# Nanobody mutations against an N-acetyltransferase domain-containing protein

Target, a bacterial N-acetyltransferase domain-containing protein: MKSSKLKSLSRISTRSVYSGVAEVSIYIKQTERNKGIGKLLMSELIDLSEKNGFWTLQAGIFPENISSLKLHIKFGFREVGRREKLGKMNDQWRDDLLLERRSKLFN

Starting nanobody, numbered sequentially along the chain: EVQLVESGGGVVQPGGSLRLSCVASRIDFDDSVIAWYRQTPGNQRDWLATITAEGGALYADSVKGRFTVSRDNAKNTVYLQMNSLRPEDTALYYCRDQIGDYWGQGTLVTVSS

Predicted starting complex, target first:
Amino acid sequence: MKSSKLKSLSRISTRSVYSGVAEVSIYIKQTERNKGIGKLLMSELIDLSEKNGFWTLQAGIFPENISSLKLHIKFGFREVGRREKLGKMNDQWRDDLLLERRSKLFN
Amino acid sequence: EVQLVESGGGVVQPGGSLRLSCVASRIDFDDSVIAWYRQTPGNQRDWLATITAEGGALYADSVKGRFTVSRDNAKNTVYLQMNSLRPEDTALYYCRDQIGDYWGQGTLVTVSS
């Protein structure tokens, strides 16, 4: 296991039409969830994304990761779809829930 | 409907202090994430500070050490204490409910000699 917390923001495409779409990732160990650290990290990612001109955020989340799903939904991500066996981890196929958040600042 | 109302803005000399208030209604304040931003004409809104209902806080580097965010859950209010104010702190200050993505109308702070 890497760091006890991690966040990332990456463009999903080099095509200019999708220049404002980014993928986000947030990871926090269960034992590190003090003072709403997940909420702070998500808040920071949203602020950073808006500052850098990203009008849409995407997240791919394992359906079993209930805490991450709740966090993303709380911040206005909506479930777009379930991608069957998209990932492979420890020789096991994993479905991926695709979530998206559209910023109200970019109209 | 959700409403956020900022107050406490005004004119102050460089080096002075102000405390801004953000009163929120019709949100789940006890599970809220409230942030402060500021905006100058022709520019994007700049994030300043964020506070969770649990008391966690995060600050932009530009204001760390000078600004302090706090909250009073009994009054559904978040405060921004601004110390050692500089002319470049002159801006319209907004609070935002980041979970519901609602904004207040802003309160003007002018720091001038």

All structures and binding changes here were computed, and none was measured.

## Trial 1: D31A, G56N, D101V

The binder's mutations were D to A at position 31, G to N at 56 and D to V at 101. D31 had formed salt bridges with target K39 and K74, G56 had grazed K35 and L40, and D101 had paired with target R101 and touched K104.

The predicted verdict was a greatly impaired binder, with no reliable placement on the target. Removing acidic partners of basic target residues was a plausible cause.

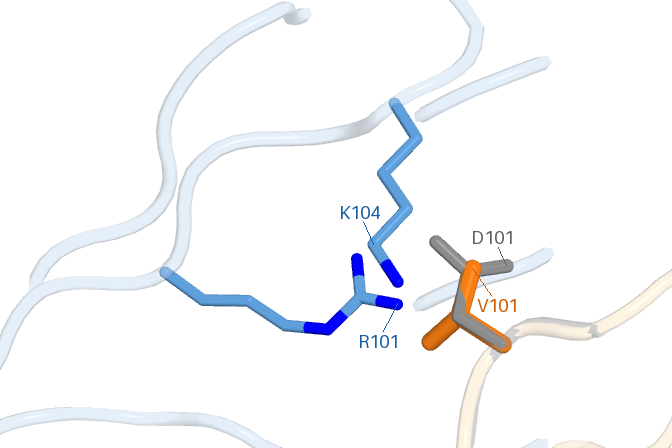
D to V at 101 near target R101 and K104, overlaid on the earlier pose, with the old side chain gray, the new one orange and target residues blue. These views use one predicted model apiece and draw its polar contacts as dashes; the text goes by what most predictions agree on, which may be fewer bonds.

## Trial 2: E54R, G56T

In CDR2, E became R at position 54 and G became T at 56. E54 had lain against target K35 and G36 and formed a salt bridge with K39.

Following these mutations, predicted binding was sharply reduced, and the pose was uncertain. An arginine facing lysines may have turned attraction into repulsion.

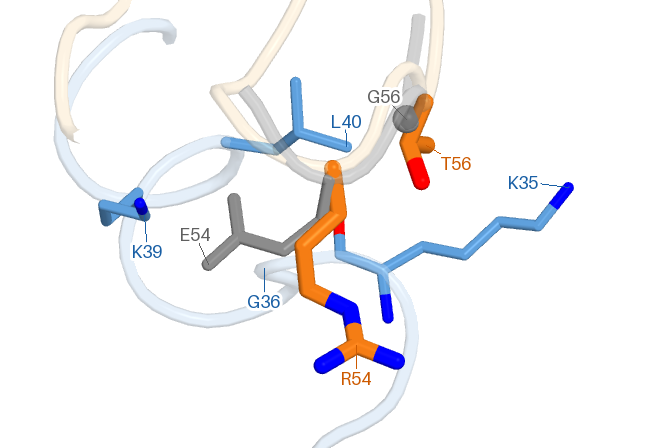
E to R at 54 and G to T at 56, overlaid on the earlier pose near target K35, G36, K39 and L40.

## Trial 3: T52S, L58F

This trial changed T to S at position 52 and L to F at 58. Both old residues had touched target L40, while T52 also hydrogen-bonded to the K35 backbone and L58 reached E44.

The variant was predicted to bind more weakly and had no dependable pose. Losing a methyl group and adding a ring may have spoiled the fit around L40.

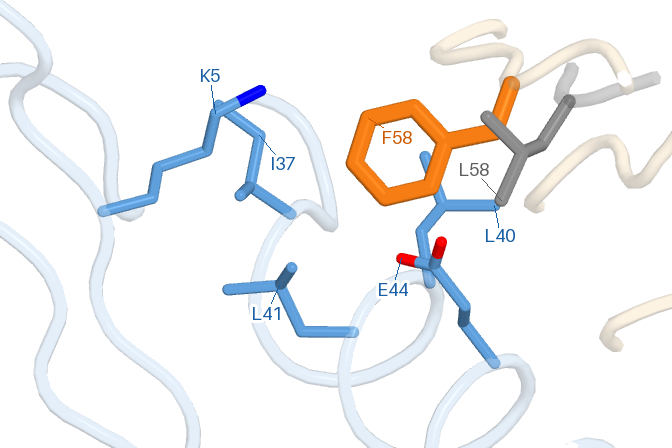
L to F at 58, with target K5, I37, L40, L41 and E44.

## Trial 4: L58P, G100M

The mutations were L to P at position 58, beside target L40 and E44, and G to M at 100, whose backbone had hydrogen-bonded to target K104.

Binding was expected to fall far below that of the current lead, still the starting design. No clear pose emerged. Proline may have distorted the strand around position 58, or methionine may have crowded CDR3.

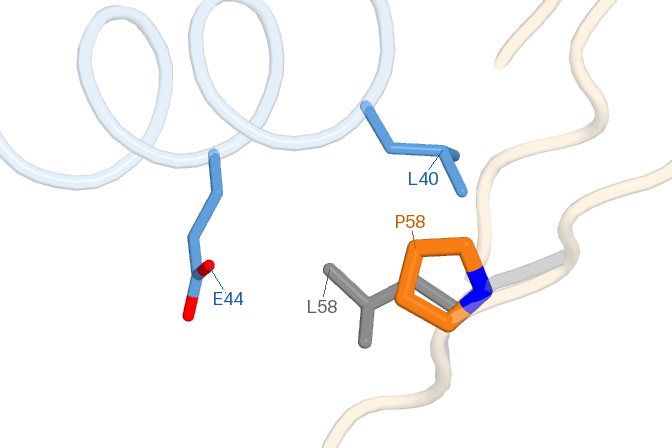
L to P at 58, overlaid on the earlier pose near target L40 and E44.

## Trial 5: D31H, G100R

The binder was altered by D to H at position 31, which had paired with target K39 and K74, and G to R at 100, next to target K104.

Its modelled grip was greatly loosened, and its placement was unresolved. Both mutations made the binder less negative near target lysines, which probably hurt.

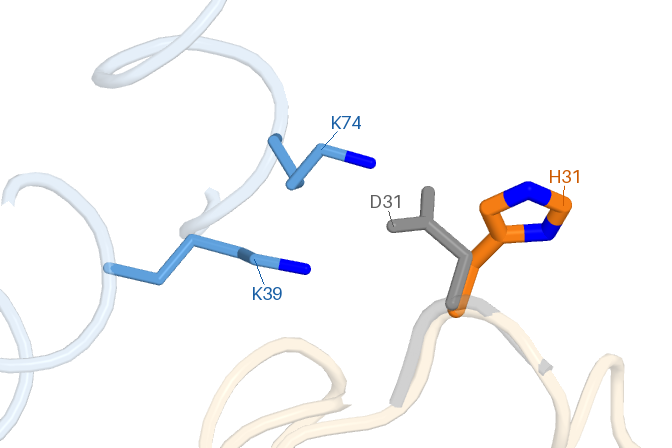
D to H at 31, overlaid on the earlier pose near target K39 and K74.

## Trial 6: I99V, D101R

In CDR3, I became V at position 99 and D became R at 101. I99 had rested on target K74 and F75, and D101 had engaged target R101 and K104.

The pair yielded a binder predicted to grip more firmly, and it became the current lead. V99 kept both of the isoleucine's partners. The binder's new R101 leaned on target I46 and formed salt bridges with D47 and E50, while binder R96 lost its bridge to E50. Reaching this acidic patch likely outweighed the nearby positive charge of target R101, though neither mutation was tested alone.

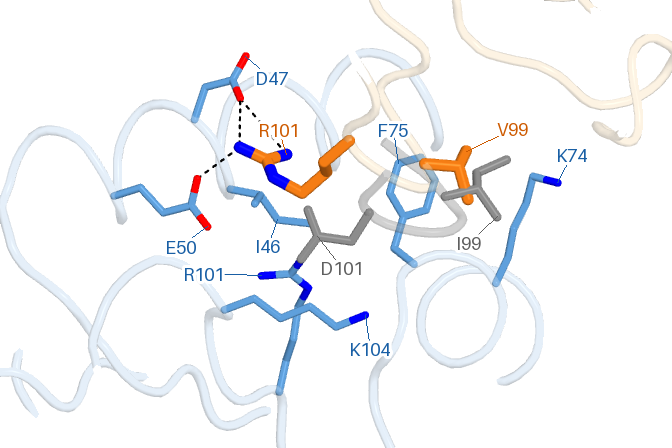
D to R at 101 and I to V at 99, with target I46, D47, E50, K74, F75, R101 and K104.

## Trial 7: G56I, L58E, G100N

This trial changed G to I at position 56, L to E at 58 and G to N at 100. In the current lead, G56 had a backbone hydrogen bond with target K35, L58 touched L40, and G100 had no stable partner.

The predicted verdict was a greatly improved binder, and all three mutations were carried forward. I56 only brushed K35 and L40, E58 touched L40 but sat near the like-charged E44, and N100 still lacked a partner. Binder R96 regained its bridge to E50, while T52 lost its hydrogen bond to K35. These contacts did not explain so large a gain.

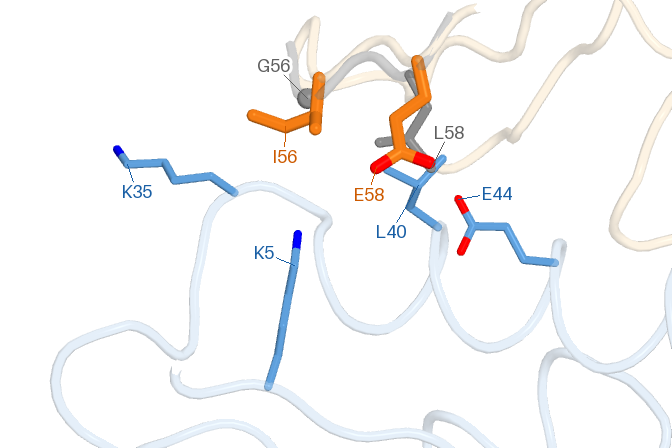
L to E at 58 and G to I at 56, with target K5, K35, L40 and E44.

## Trial 8: A53G, E54W

The mutations were A to G at position 53, which had lightly touched target K39, and E to W at 54, which had bridged to that lysine.

Predicted binding was sharply reduced, with no trustworthy pose. Tryptophan could not replace the charge pair, and glycine may have made CDR2 too flexible.

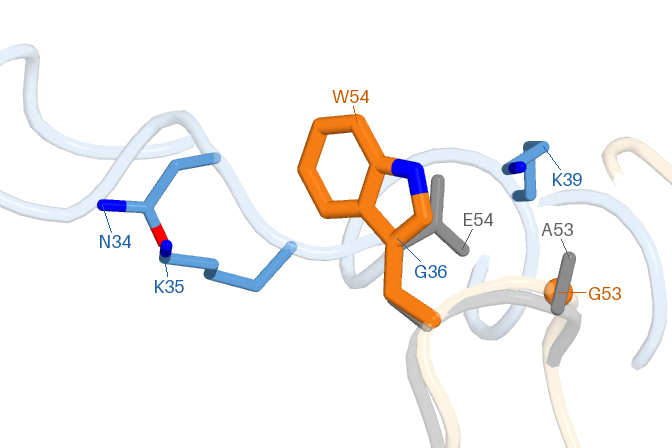
E to W at 54 and A to G at 53, overlaid on the earlier pose near target N34, K35, G36 and K39.

## Trial 9: V33Y, A53L, R101K

Here V became Y at position 33, A became L at 53 and R became K at 101. V33 and A53 had bordered target K39, and binder R101 had engaged I46, D47 and E50.

This binder was predicted to bind far more weakly and could not be placed reliably. Larger side chains may have crowded K39, and lysine may have been a poor substitute at the acidic patch.

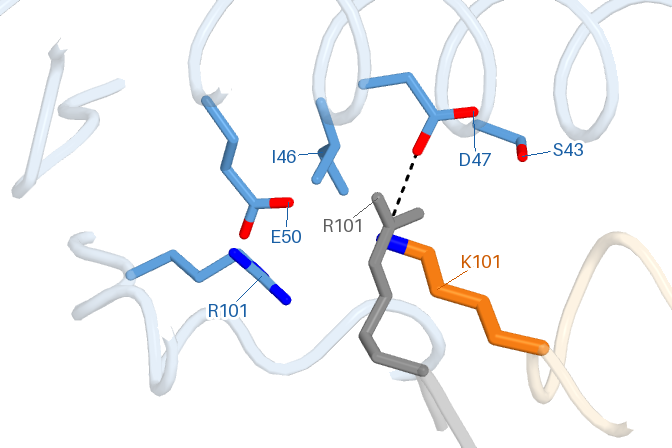
R to K at 101, with target S43, I46, D47, E50 and R101.

## Trial 10: I56T, R101K

The mutations were I to T at position 56, at the fringe of target K35 and L40, and R to K at 101, which had bridged to D47 and E50.

Binding was expected to drop steeply from the current lead, and the pose was again uncertain. Lysine keeps the charge but lacks arginine's broad hydrogen-bonding group, which may have mattered. The more polar residue at 56 could equally have been responsible.

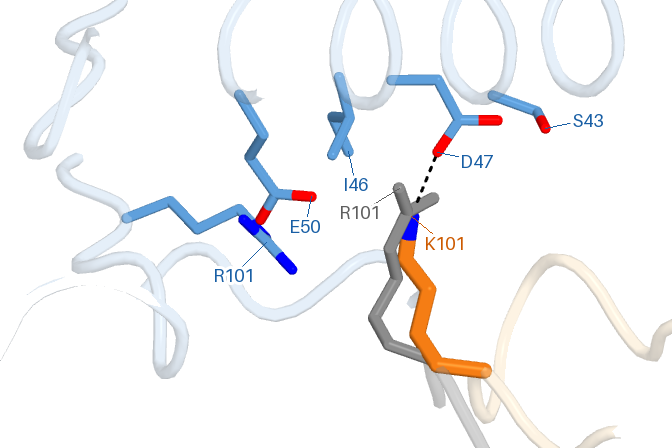
R to K at 101, beside target S43, I46, D47, E50 and R101.

## Trial 11: E54A, V99M

The binder was altered by E to A at position 54, the partner of target K39, and V to M at 99, which had rested on K74 and F75.

Its predicted grip was loosened. A54 touched only K35, and M99 kept F75 but traded K74 for K39. Binder D31 lost its backbone hydrogen bond to K74, and R96 its bridge to E50. Weaker anchoring at the target lysines was a likely cause.

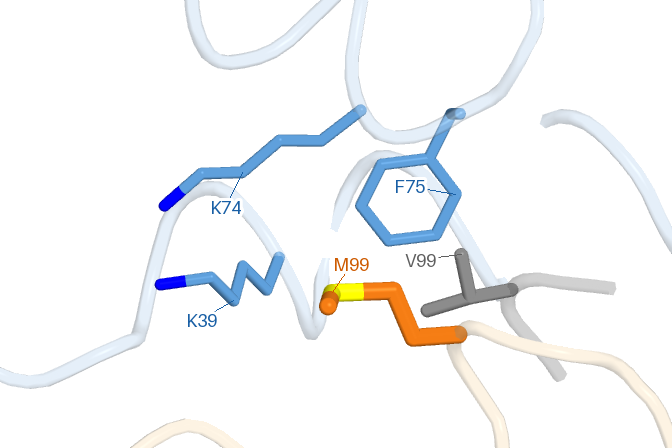
V to M at 99, with target K39, K74 and F75.

## Trial 12: R96E, V99I

This trial changed R to E at position 96, which had bridged to target D47 and E50, and V to I at 99, restoring the starting residue beside K74 and F75.

The result was predicted to grip far less firmly and had no settled pose. Since isoleucine had fitted before, a glutamate facing the acidic patch was the likelier problem.

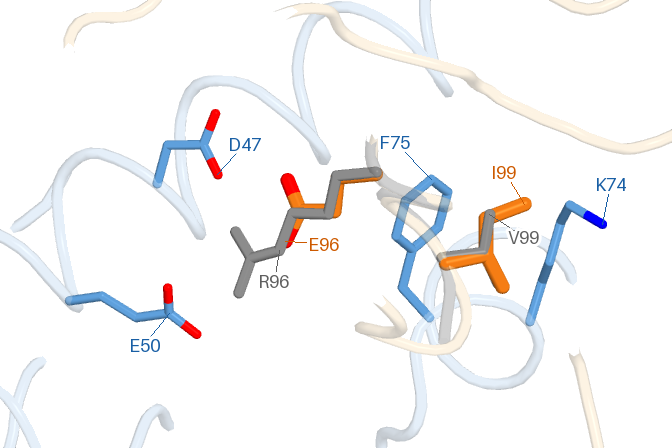
V to I at 99 and R to E at 96, overlaid on the earlier pose near target D47, E50, K74 and F75.

## Trial 13: D31N, E58Y

The mutations were D to N at position 31, which had paired with target K39 and K74, and E to Y at 58, beside L40 and E44.

The predicted verdict was a greatly impaired binder. N31 made only a backbone hydrogen bond to K39, and binder E54 also lost its salt bridge there. Y58 still touched L40. The lost charge pairs probably outweighed any relief of repulsion from E44.

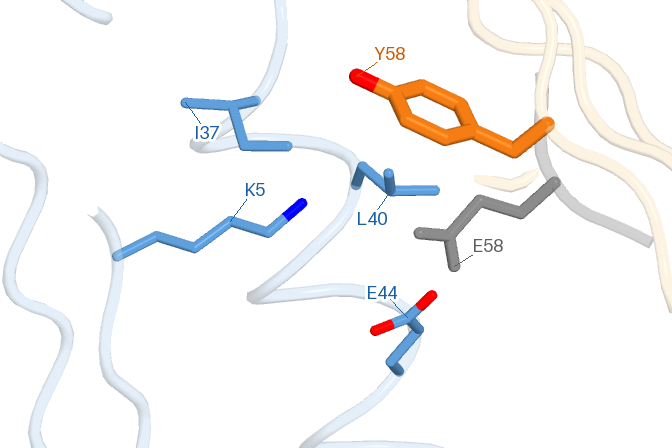
E to Y at 58, with target K5, I37, L40 and E44.

## Trial 14: E54S, E58N

Here E became S at position 54, which had bridged to target K39, and E became N at 58, which had touched L40.

Following these mutations, modelled binding was reduced. S54 hydrogen-bonded to the K35 backbone, and N58 only skimmed L40 and E44. Binder R96 lost its bridge to E50, and Q98 its hydrogen bond to D47. The new backbone bond apparently could not make up for the lost interactions.

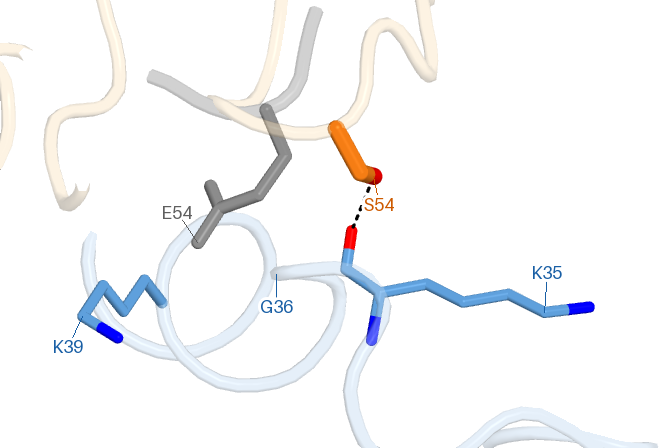
E to S at 54, with target K35, G36 and K39.

## Trial 15: E54K, I56M, E58D

The mutations were E to K at position 54, I to M at 56 and E to D at 58. The old residues had lined the target surface from K35 to E44, with E54 paired to K39.

The variant was predicted to bind far more weakly. K54 touched K35 and hydrogen-bonded to the N34 backbone, M56 reached I37, and D58 kept the glutamate's neighbors. Binder R96 lost its bridge to E50. As in trial 2, a positive charge beside K39 was the main suspect.

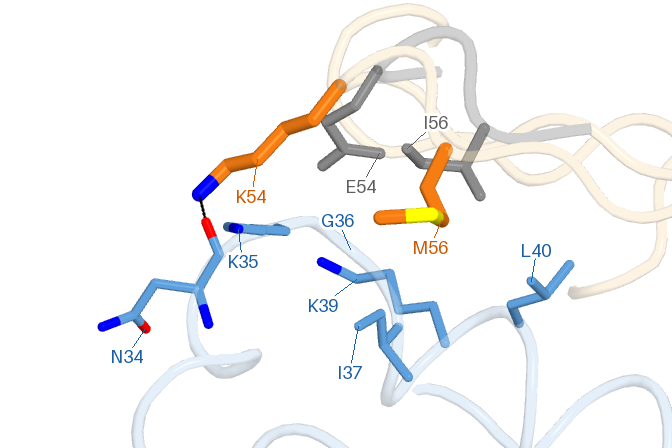
E to K at 54 and I to M at 56, with target N34, K35, G36, I37, K39 and L40.

## Trial 16: T52V, A53P

This trial changed T to V at position 52, which had touched target L40, and A to P at 53, which had grazed K39.

Binding was expected to increase, and the variant became the current lead. V52 nestled against G36, K39 and L40, and P53 against K39. Binder I56 now also lay against G36 and I37. Threonine's hydrogen bond had already gone in trial 7, so the similarly shaped, nonpolar valine probably suited the site, while proline may have stiffened the loop. Their contributions were not separated.

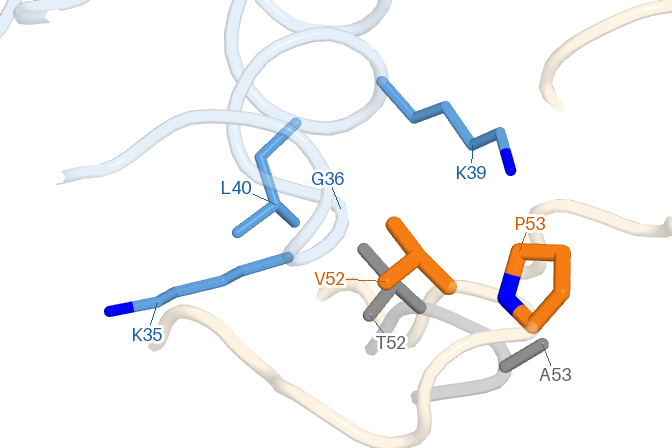
T to V at 52 and A to P at 53, with target K35, G36, K39 and L40.

## Trial 17: I56T, A57L, R96E

The binder was altered by I to T at position 56, A to L at 57 and R to E at 96. I56 had covered target G36, I37 and L40, A57 had brushed L40, and R96 had bridged to D47 and E50.

Its predicted grip was greatly loosened, leaving no credible pose. Charge repulsion at 96 and poorer nonpolar contact at 56 were both plausible causes.

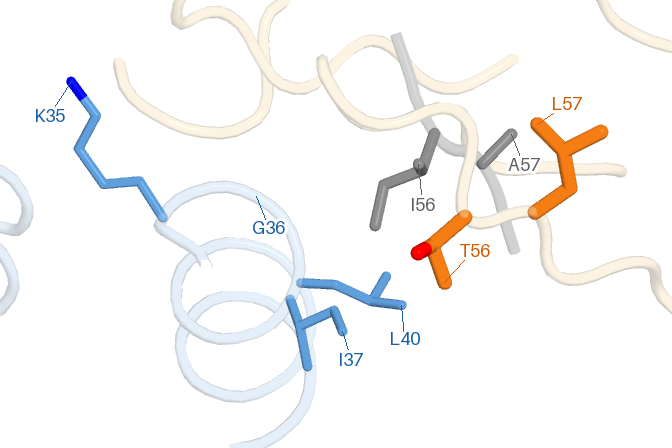
I to T at 56 and A to L at 57, overlaid on the earlier pose near target K35, G36, I37 and L40.

## The resulting design

The best design came from trial 16 and included the mutations of trials 6 and 7. It had a confidently modelled interface and was predicted to bind far better than the start.

Final sequence: EVQLVESGGGVVQPGGSLRLSCVASRIDFDDSVIAWYRQTPGNQRDWLATIVPEGIAEYADSVKGRFTVSRDNAKNTVYLQMNSLRPEDTALYYCRDQVNRYWGQGTLVTVSS

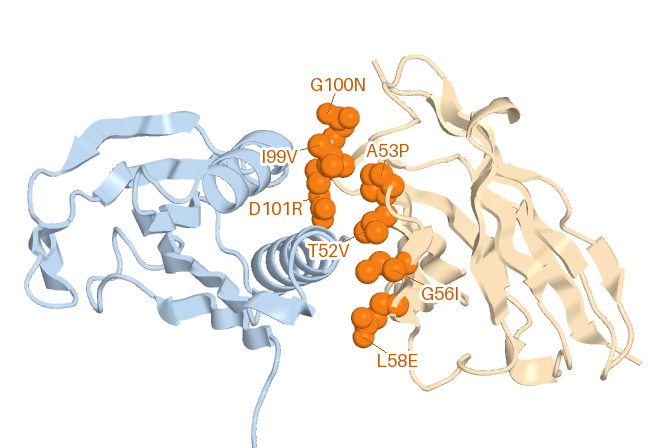
The final complex, with the target pale blue, the binder pale orange and side chains that differ from the start shown as orange spheres.

## What the predictions favor

The predictions favored matching charges on both sides of the site. Binder R96 and R101 met target D47 and E50, supported by hydrogen bonds from Y37 to D47 and from Q98 to S43 and D47. Binder D31 and E54 paired with target K74 and K39, respectively.

Elsewhere, they favored modest nonpolar side chains. Binder V33, V52, P53 and I56 covered the target stretch from G36 to L40, and V99 rested on K74 and F75. E58 and N100 belonged to the best design, but their roles remained unclear.

Predicted binding fell in every variant that removed the acid at 31 or 54, reversed the charge at 96, or put lysine at 101, threonine at 56 or an aromatic ring at 33, 54 or 58. These are the changes to avoid, with the caveat that each was tested only alongside other mutations.